# Minibinder variants against a Pseudomonadota response regulatory domain

The target was a response regulatory domain-containing protein from Pseudomonadota.

Target sequence: MQQDSAAQVLYVEDDRINIVLMEEVFRRLPGWELICAETGAEAMALLHEGLRPDLLLIDMNLPDTNGMDLFARLQADPRLAGLRCAALSADDDRRQVDAALAAGFSDYWIKPIAVPRFAAQLQASLALQTA

Starting binder sequence: MSLGERLKRRWIRALERILMEALKEYRKNNPKDADVQEKTIKRLIRILGGYEFNERFKSSVRSVLRVMMKIMDPGVSNEKLERLYREVAQ

Backbone model:
């Protein structure tokens, strides 16, 4: 797989509307590459085939799983456990946010996204992982 | 046509009208990008046409409105976005 951008994000999201909207966000972020997976299984297949994104952005509600379960599967595989994962969800319940962060998600971001604030959040999140 | 389909079509027409009005203003200073945004809007409208009229559809409409309006009118307030959403829902 050829990487010709500063950062690669794997976006796990089943809603095609949200995929198209995220593509528009990333079109305004030169040097960033977006790869989309519509299910947890598709995301896992891409990772098992060797994809190593700088960030997994995981919609917490997926058709075949939920984001917490997907994250647990990533943690169970030593080759994938170190991947940085951020949660994206409409659920702002503090218990859900705290549980995701306690499990090891690097960030928890609330839908609907606010472009350009979201773009700045992505940039800040990735900059911090190397500090 | 079912009631849900009539409501869905009404919501989509209202959404498209709002976005195309914003696009017309956006095009004045951004003609090339406005062509891209027009294609994106039409794609989103087509995808929404395939959804069932339910809470997921309504949430997707809200997301389309907020993201696309912020792209075309970055200064738009959250208050205006909510007013526009209520307009779609009526």
């Amino acid at each position: 797989m050829q990487q010709d951008s500063a950062a690669q994000v794997l976006y796990v999201e089943d809603d095609r509307i949200n995929i198209v909207l995220m593509e528009e966000v990333f079109r305004r972020l030169p040097g960033w590459e977006l790869i989309c997976a519509e299910t947890g299984a598709e995301a896992m297949a891409l990772l098992h085939e060797g994809l190593r994104p700088d960030l997994l952005l995981i919609d917490m509600n997926l058709p075949d799983t939920n984001g917490m379960d997907l994250f647990a599967r990533l943690q169970a595989d030593p080759r994938l456990a170190g991947l940085r994962c951020a949660a994206l969800s409409a659920d702002d319940d503090r218990r859900q946010v705290d549980a995701a962060l306690a499990a090891g998600f690097s960030d928890y971001w609330i839908k609907p996204i606010a472009v350009p604030r979201f773009a700045a959040q992505l940039q800040a999140s990735l900059a911090l992982q190397t500090a | 046509m079912s009631l849900g389909e009539r409501l869905k079509r009404r919501w989509i027409r209202a959404l498209e009208r709002i976005l195309m009005e914003a696009l017309k203003e956006y095009r004045k200073n951004n003609p090339k990008d406005a062509d891209v945004q027009e294609k994106t809007i039409k794609r989103l409208i087509r995808i929404l046409g395939g959804y069932e009229f339910n809470e997921r559809f309504k949430s997707s409409v809200r997301s389309v409105l907020r993201v696309m309006m912020k792209i075309m009118d970055p200064g738009v307030s959250n208050e205006k976005l909510e007013r526009l959403y209520r307009e779609v829902a009526q």

All structures and changes in binding were computed, and none was checked by experiment.

1. Should Arg43Lys/Tyr51Met be adopted, the prediction was that the target would be held more weakly than by the starting binder, which remained the reference. Lys43, on binder helix 2, still lay against target Val20 but lost arginine's salt bridge to target Glu23. In the following loop, Tyr51 had covered and hydrogen-bonded to target Asp15 and Ile17, whereas Met51 only grazed Ile17. Losing the ring was a plausible cause, though this mutant did not separate the edits.

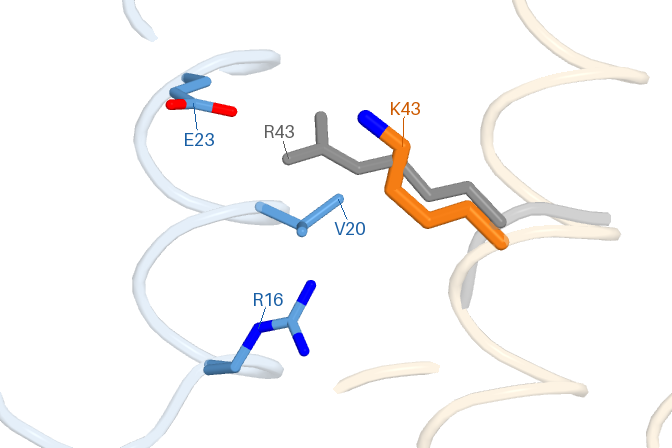
Arg43Lys, with the old side chain in gray, the new one in orange, and target Arg16, Val20 and Glu23 in blue. In every panel, a dashed line is a polar contact in that particular model; the text follows the consensus of the predictions, so the two can differ.

2. With Ser60Lys/Glu82Asp, the modelled binder appeared to bind about as tightly as the reference, and neither edit was kept. On binder helix 3, Lys60 exchanged serine's hydrogen bond to target Asp15 for one to Asn18, but brought its positive charge near target Lys111. These effects may have cancelled. Binder position 82, on helix 4, had no lasting contact with the target.

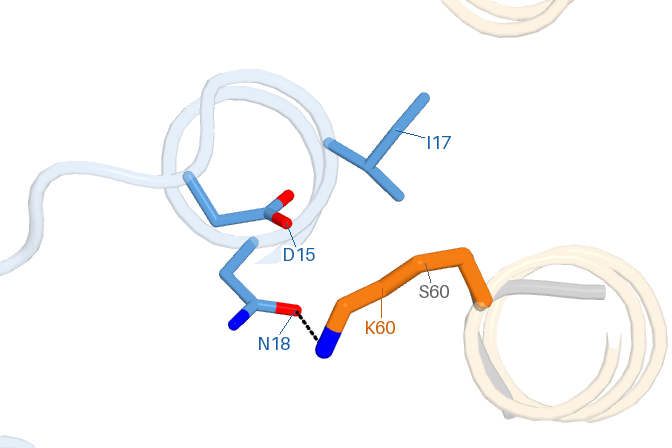
Ser60Lys with target Asp15, Ile17 and Asn18.

3. Swapping in Arg43Gln/Arg56Tyr gave a binder predicted to be weaker, so the reference stood. Binder Gln43 retained contact with target Val20 without the salt bridge to Glu23. On binder helix 3, Arg56 had paired with target Asp14 and Asp15, while Tyr56 touched and hydrogen-bonded to Asp15 alone. Removing positive charge opposite these acidic residues may have been the cost.

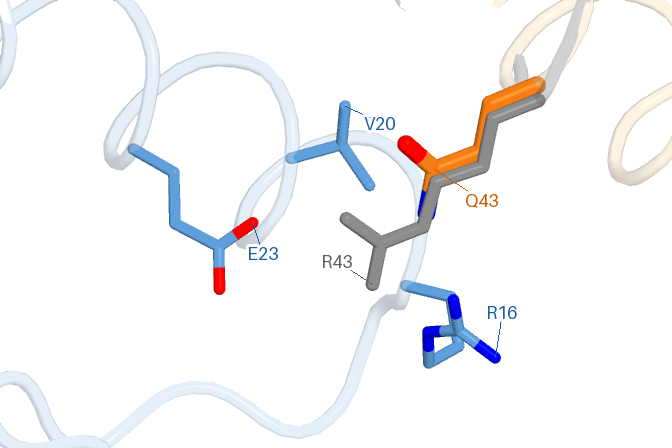
Arg43Gln with target Arg16, Val20 and Glu23.

4. Against the target, the Gln37Leu/Val64Ala mutant was predicted to perform better, and it became the reference. On binder helix 2, Leu37 rested against target Glu24, to which glutamine had hydrogen-bonded. On helix 3, Val64 had sat against target Ile17, and the smaller alanine only brushed Ile17 and Leu21. Binder Tyr51 gained a hydrogen bond to the backbone of target Arg16, while binder Asp33 came near the like charge of target Glu24. These mixed changes did not clearly explain the gain.

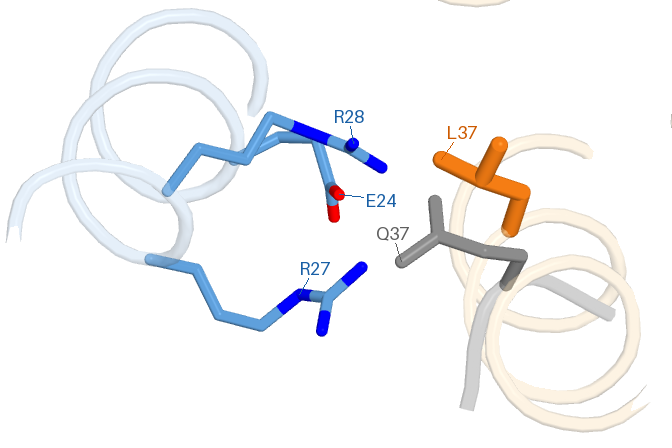
Gln37Leu with target Glu24, Arg27 and Arg28.

5. Were Leu44Trp/Arg66Met adopted, the target was expected to be held far more weakly, and both edits were dropped. Leu44, on binder helix 2, had fitted against the hydrophobic patch of target Ile17, Val20 and Leu21. Tryptophan reached the same residues and hydrogen-bonded to the Ile17 backbone, but binder Met68 left target Leu21 and binder Tyr51 lost its bond to target Arg16. Since binder position 66 still met target Pro112, crowding by the bulky indole seemed the likelier cause.

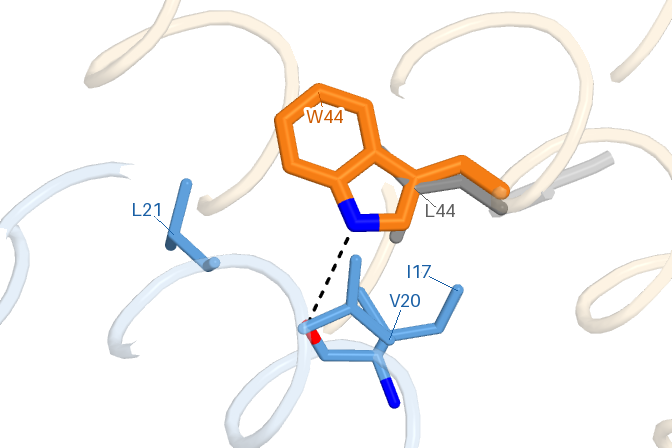
Leu44Trp with target Ile17, Val20 and Leu21.

6. With Val67Met/Lys70Phe, the binder appeared in the prediction to bind about as tightly as the reference, which was retained. On binder helix 3, Met67 extended valine's contact with target Leu21 to Pro112 and Ile113. Binder Phe70 leaned on target Pro112, where lysine had only skimmed Ile113. The wider hydrophobic contact brought no evident benefit.

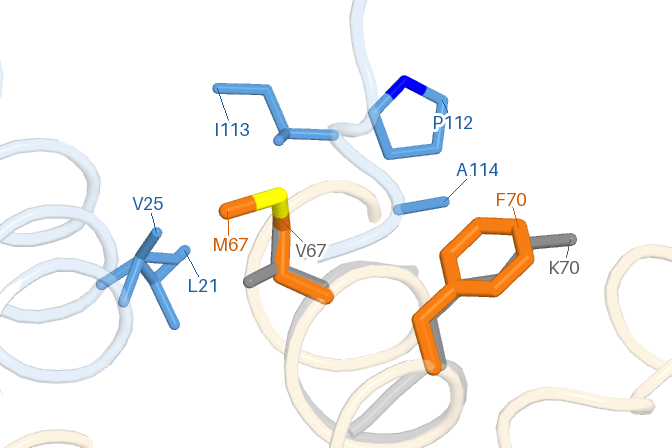
Val67Met/Lys70Phe with target Leu21, Val25, Pro112, Ile113 and Ala114.

7. Swapping in Arg43Met/Ile71Tyr left a weaker binder in the calculation, and the pair was set aside. Binder Met43 touched target Val20 but could not form a salt bridge with Glu23. Tyr71, on binder helix 3, stayed against target Arg28, added a hydrogen bond to it and reached Val115, while binder Asp33 lost its salt bridge to target Arg27. The combined loss of charge pairing or the larger ring could have been responsible.

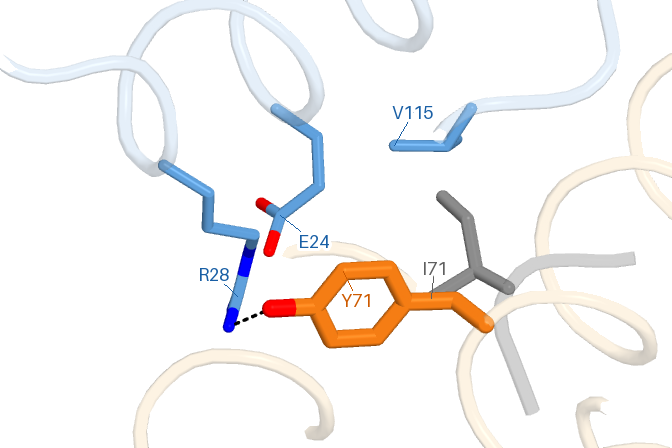
Ile71Tyr with target Glu24, Arg28 and Val115.

8. The Lys32Glu/Arg86Glu mutant was computed to perform on par with the reference and was not carried forward. Neither binder position, on helices 2 and 4 respectively, engaged the target consistently before or after, which probably explained why reversing their charges mattered little.

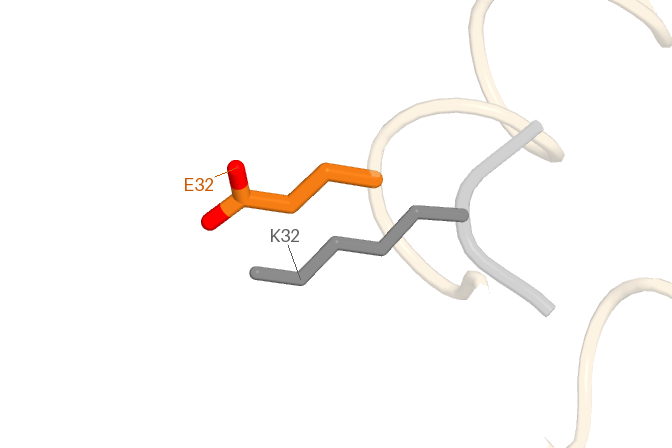
Lys32Glu, with no target residue near enough to be drawn.

9. Should Arg66Phe/Lys70Gln be adopted, the prediction was that the target would be held more tightly, and this mutant became the reference. On binder helix 3, Phe66 replaced arginine against target Pro112, and aromatic rings generally sit well on proline. Binder Lys70 had hardly reached the target, but Gln70 hydrogen-bonded to the backbone of target Ile113 and Val115 and lay against Ala114 and Val115. An amide suits such exposed backbone. Binder Arg62, Val67 and Ile71 also gained contact with target Pro112, Val115 and Glu24, respectively. Neither edit could be credited alone.

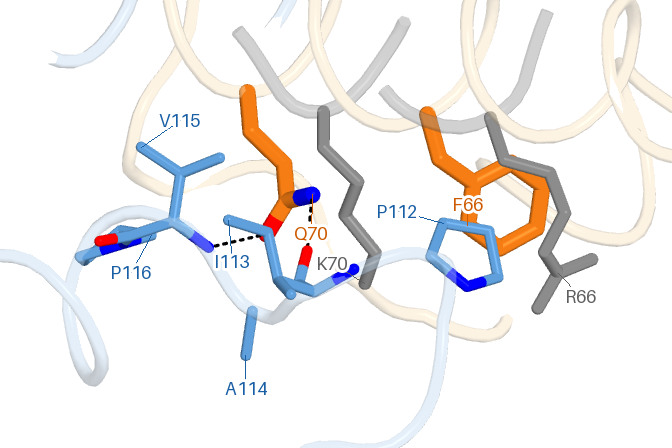
Arg66Phe/Lys70Gln with target Pro112, Ile113, Ala114, Val115 and Pro116.

10. With Asn29Lys/Lys32Glu, the modelled binder appeared to bind just as tightly, and the reference was unchanged. Both binder positions, on helices 1 and 2, lacked stable target contacts in either form, so the new charges presumably had little to act on.

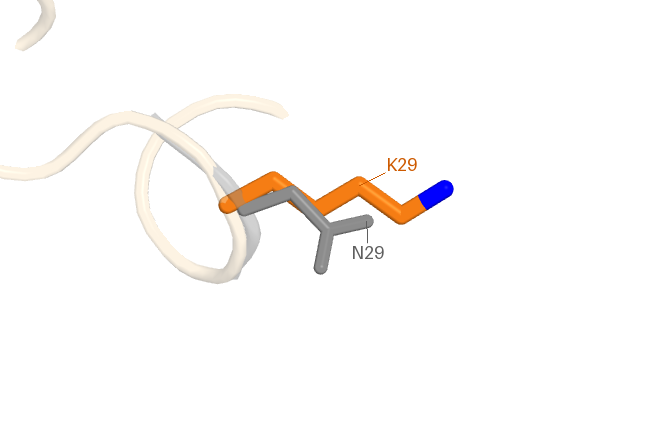
Asn29Lys, with no target residue close enough to show.

11. After Val36Asp/Ala64Phe was swapped in, predicted binding ended up much like that of the reference, and the edits were not kept. Asp36, on binder helix 2, gave up valine's contact with target Arg27, while binder Phe64 met target Leu21 as alanine had. Binder Arg43 also lost hold of target Val20 and Glu23, suggesting that those contacts were dispensable here, unless the new ring compensated.

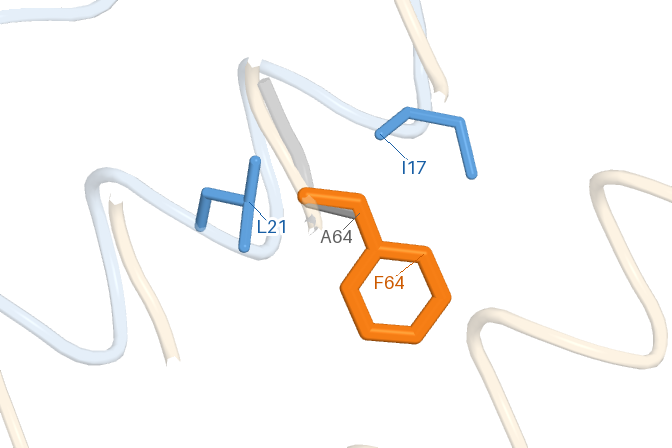
Ala64Phe with target Ile17 and Leu21.

12. Against the target, the Arg62Val/Val67Met mutant was predicted to perform level with the reference, which stayed in place. Val62, on binder helix 3, preserved contact with target Pro112, and binder Met67 added target Ile113 to Leu21 and Val115. In a possible offset, binder Gln70 lost its hydrogen bond to target Ile113, and binder Ala64 parted from target Leu21.

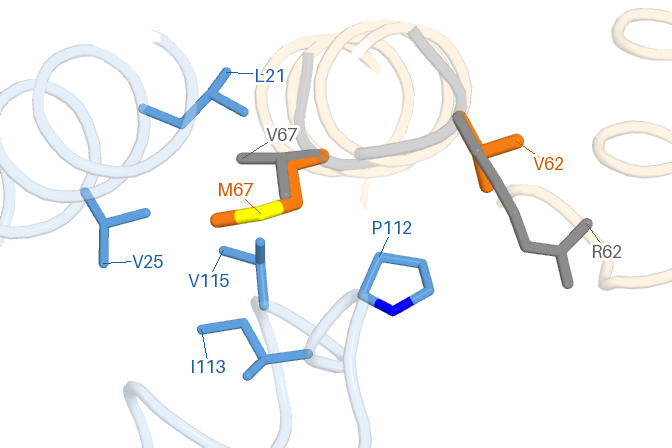
Arg62Val/Val67Met with target Leu21, Val25, Pro112, Ile113 and Val115.

13. Were Leu37Val/Leu48Ala adopted, the target was expected to be held about equally tightly, so the reference stood. Both side chains on binder helix 2 became shorter, largely withdrawing from target Glu24 and Ile17, respectively. New interactions may have made up the difference: binder Tyr26 hydrogen-bonded to target Arg28, binder Arg56 paired with target Asp15, and binder Met68 touched target Glu24.

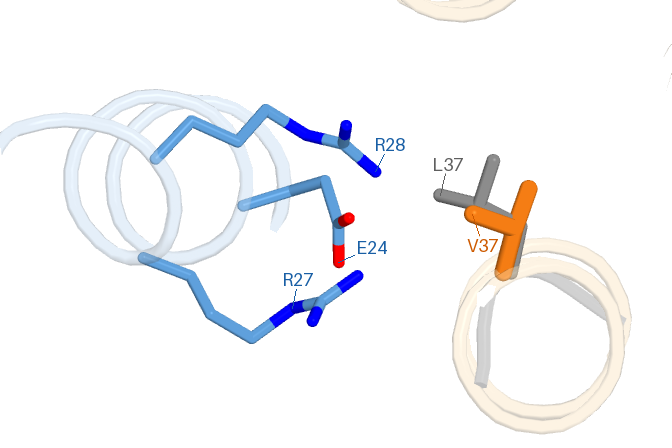
Leu37Val with target Glu24, Arg27 and Arg28.

14. With Asp33Tyr/Ser60Lys, computed binding appeared about as tight as before, and neither edit was retained. Asp33, on binder helix 2, had formed salt bridges with target Arg27 and Arg28 while sitting near the negative Glu24. Tyrosine instead lay against the arginines and hydrogen-bonded to Glu24, perhaps an even trade. Binder Lys60 touched target Asp15, Ile17 and Asn18 without serine's hydrogen bond.

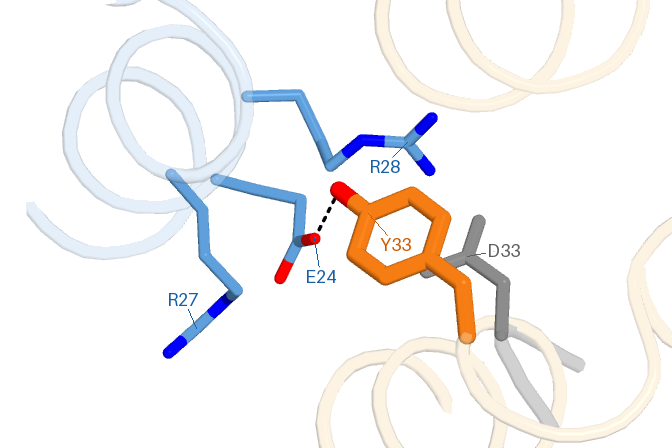
Asp33Tyr with target Glu24, Arg27 and Arg28.

15. Swapping in Arg43Lys/Val61Ala gave a binder predicted to bind much like the reference, and it was not taken further. Binder Lys43 stayed on target Val20, lost the salt bridge to Glu23 and approached the positive Arg16. Binder position 61 made no persistent target contact. Tolerance of lysine here pointed to Tyr51Met as the likelier liability in mutant 1, although the backgrounds differed.

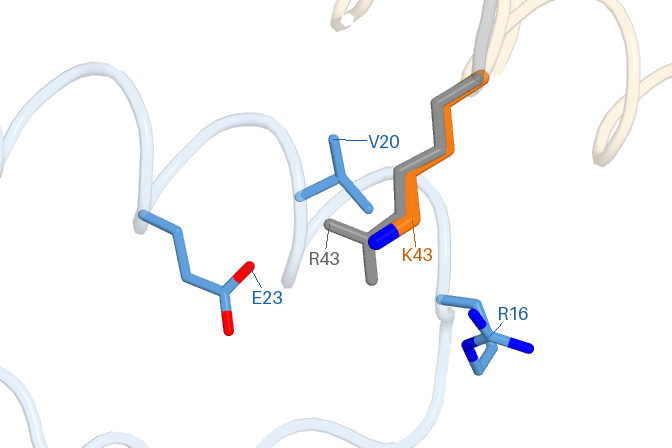
Arg43Lys with target Arg16, Val20 and Glu23.

16. The Tyr51Trp/Lys80Glu mutant performed on par with the reference in the prediction and was not kept. Binder Trp51 lacked tyrosine's hydrogen bonds but still covered target Asp15 and Ile17, suggesting that the aromatic surface mattered more than the hydroxyl. Position 80, on binder helix 4, stayed out of the interface.

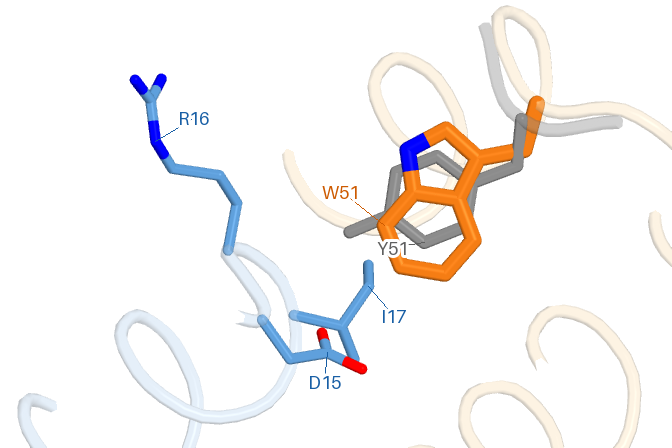
Tyr51Trp with target Asp15, Arg16 and Ile17.

17. Should Tyr26Gln/Ile47Glu be adopted, the modelled target would be held about equally tightly, so the reference was retained. On binder helix 1, Gln26 lost only a glancing contact with target Arg28. On helix 2, Ile47 had rested on target Arg16 and Ile17, which glutamate scarcely reached. That contact apparently contributed little.

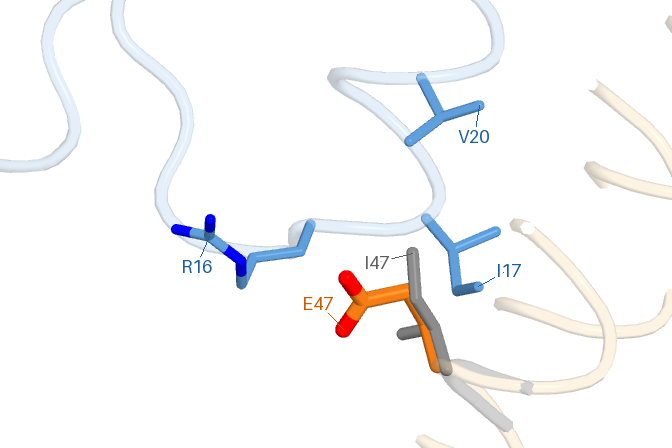
Ile47Glu with target Arg16, Ile17 and Val20.

18. With Leu44Tyr/Tyr51Gln, the binder appeared in the calculation to bind less tightly, and the edits were rejected. Binder Tyr44 still met target Ile17, Val20 and Leu21, but placed a larger, more polar group on that hydrophobic patch. Binder Gln51 lost the hydrogen bonds and most of the contact with target Asp15 and Ile17. Either edit could have hurt, in line with mutants 5 and 1.

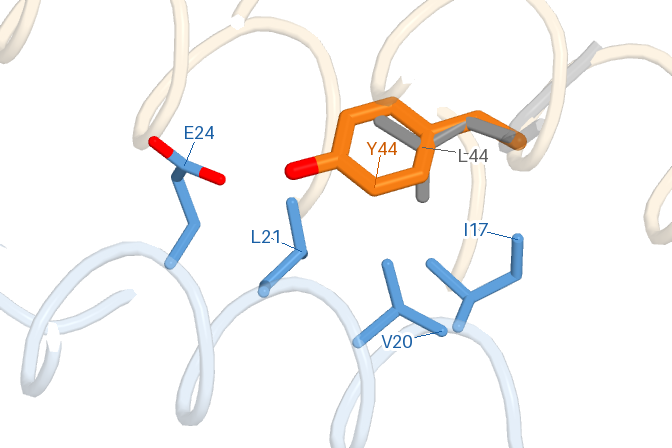
Leu44Tyr with target Ile17, Val20, Leu21 and Glu24.

The best design overall was mutant 9, which carried Gln37Leu/Val64Ala/Arg66Phe/Lys70Gln. It was predicted to bind far better than the starting binder, and its interface was modelled with confidence.

Final binder sequence: MSLGERLKRRWIRALERILMEALKEYRKNNPKDADVLEKTIKRLIRILGGYEFNERFKSSVRSALFVMMQIMDPGVSNEKLERLYREVAQ

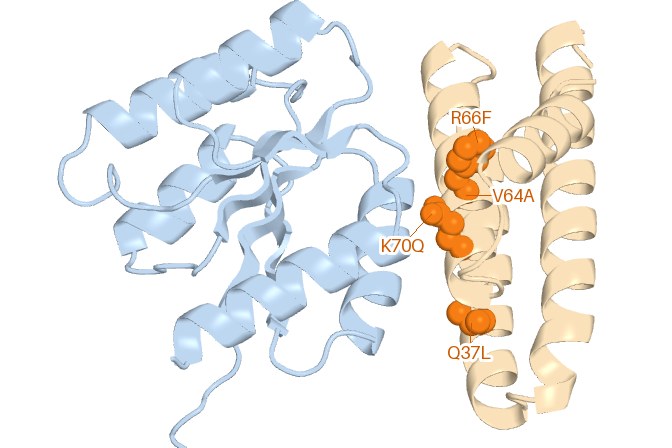
The final complex, with the target in pale blue, the binder in pale orange and the side chains that differ from the start as orange spheres.

The predictions favored a binder that covered target Ile17, Val20 and Leu21 with aliphatic side chains, chiefly Leu44 alongside Val67 and Met68, and that set an aromatic residue at position 51 against target Asp15 and Ile17. They also favored binder Phe66 with Gln70, offering a ring to target Pro112 and an amide to the nearby backbone, and binder Leu37 with Ala64, though those last positions tolerated other hydrophobic residues. Around this core, binder Arg56 and a positive residue at 43 faced target Asp14 and Glu23, while aspartate or tyrosine at binder position 33 suited target Arg27 and Arg28.

The changes to avoid, each seen only alongside another edit, were large aromatics at binder position 44, methionine or glutamine at 51, and a neutral residue at 43 combined with tyrosine at 56 or 71. Changing charges away from the interface brought no predicted gain.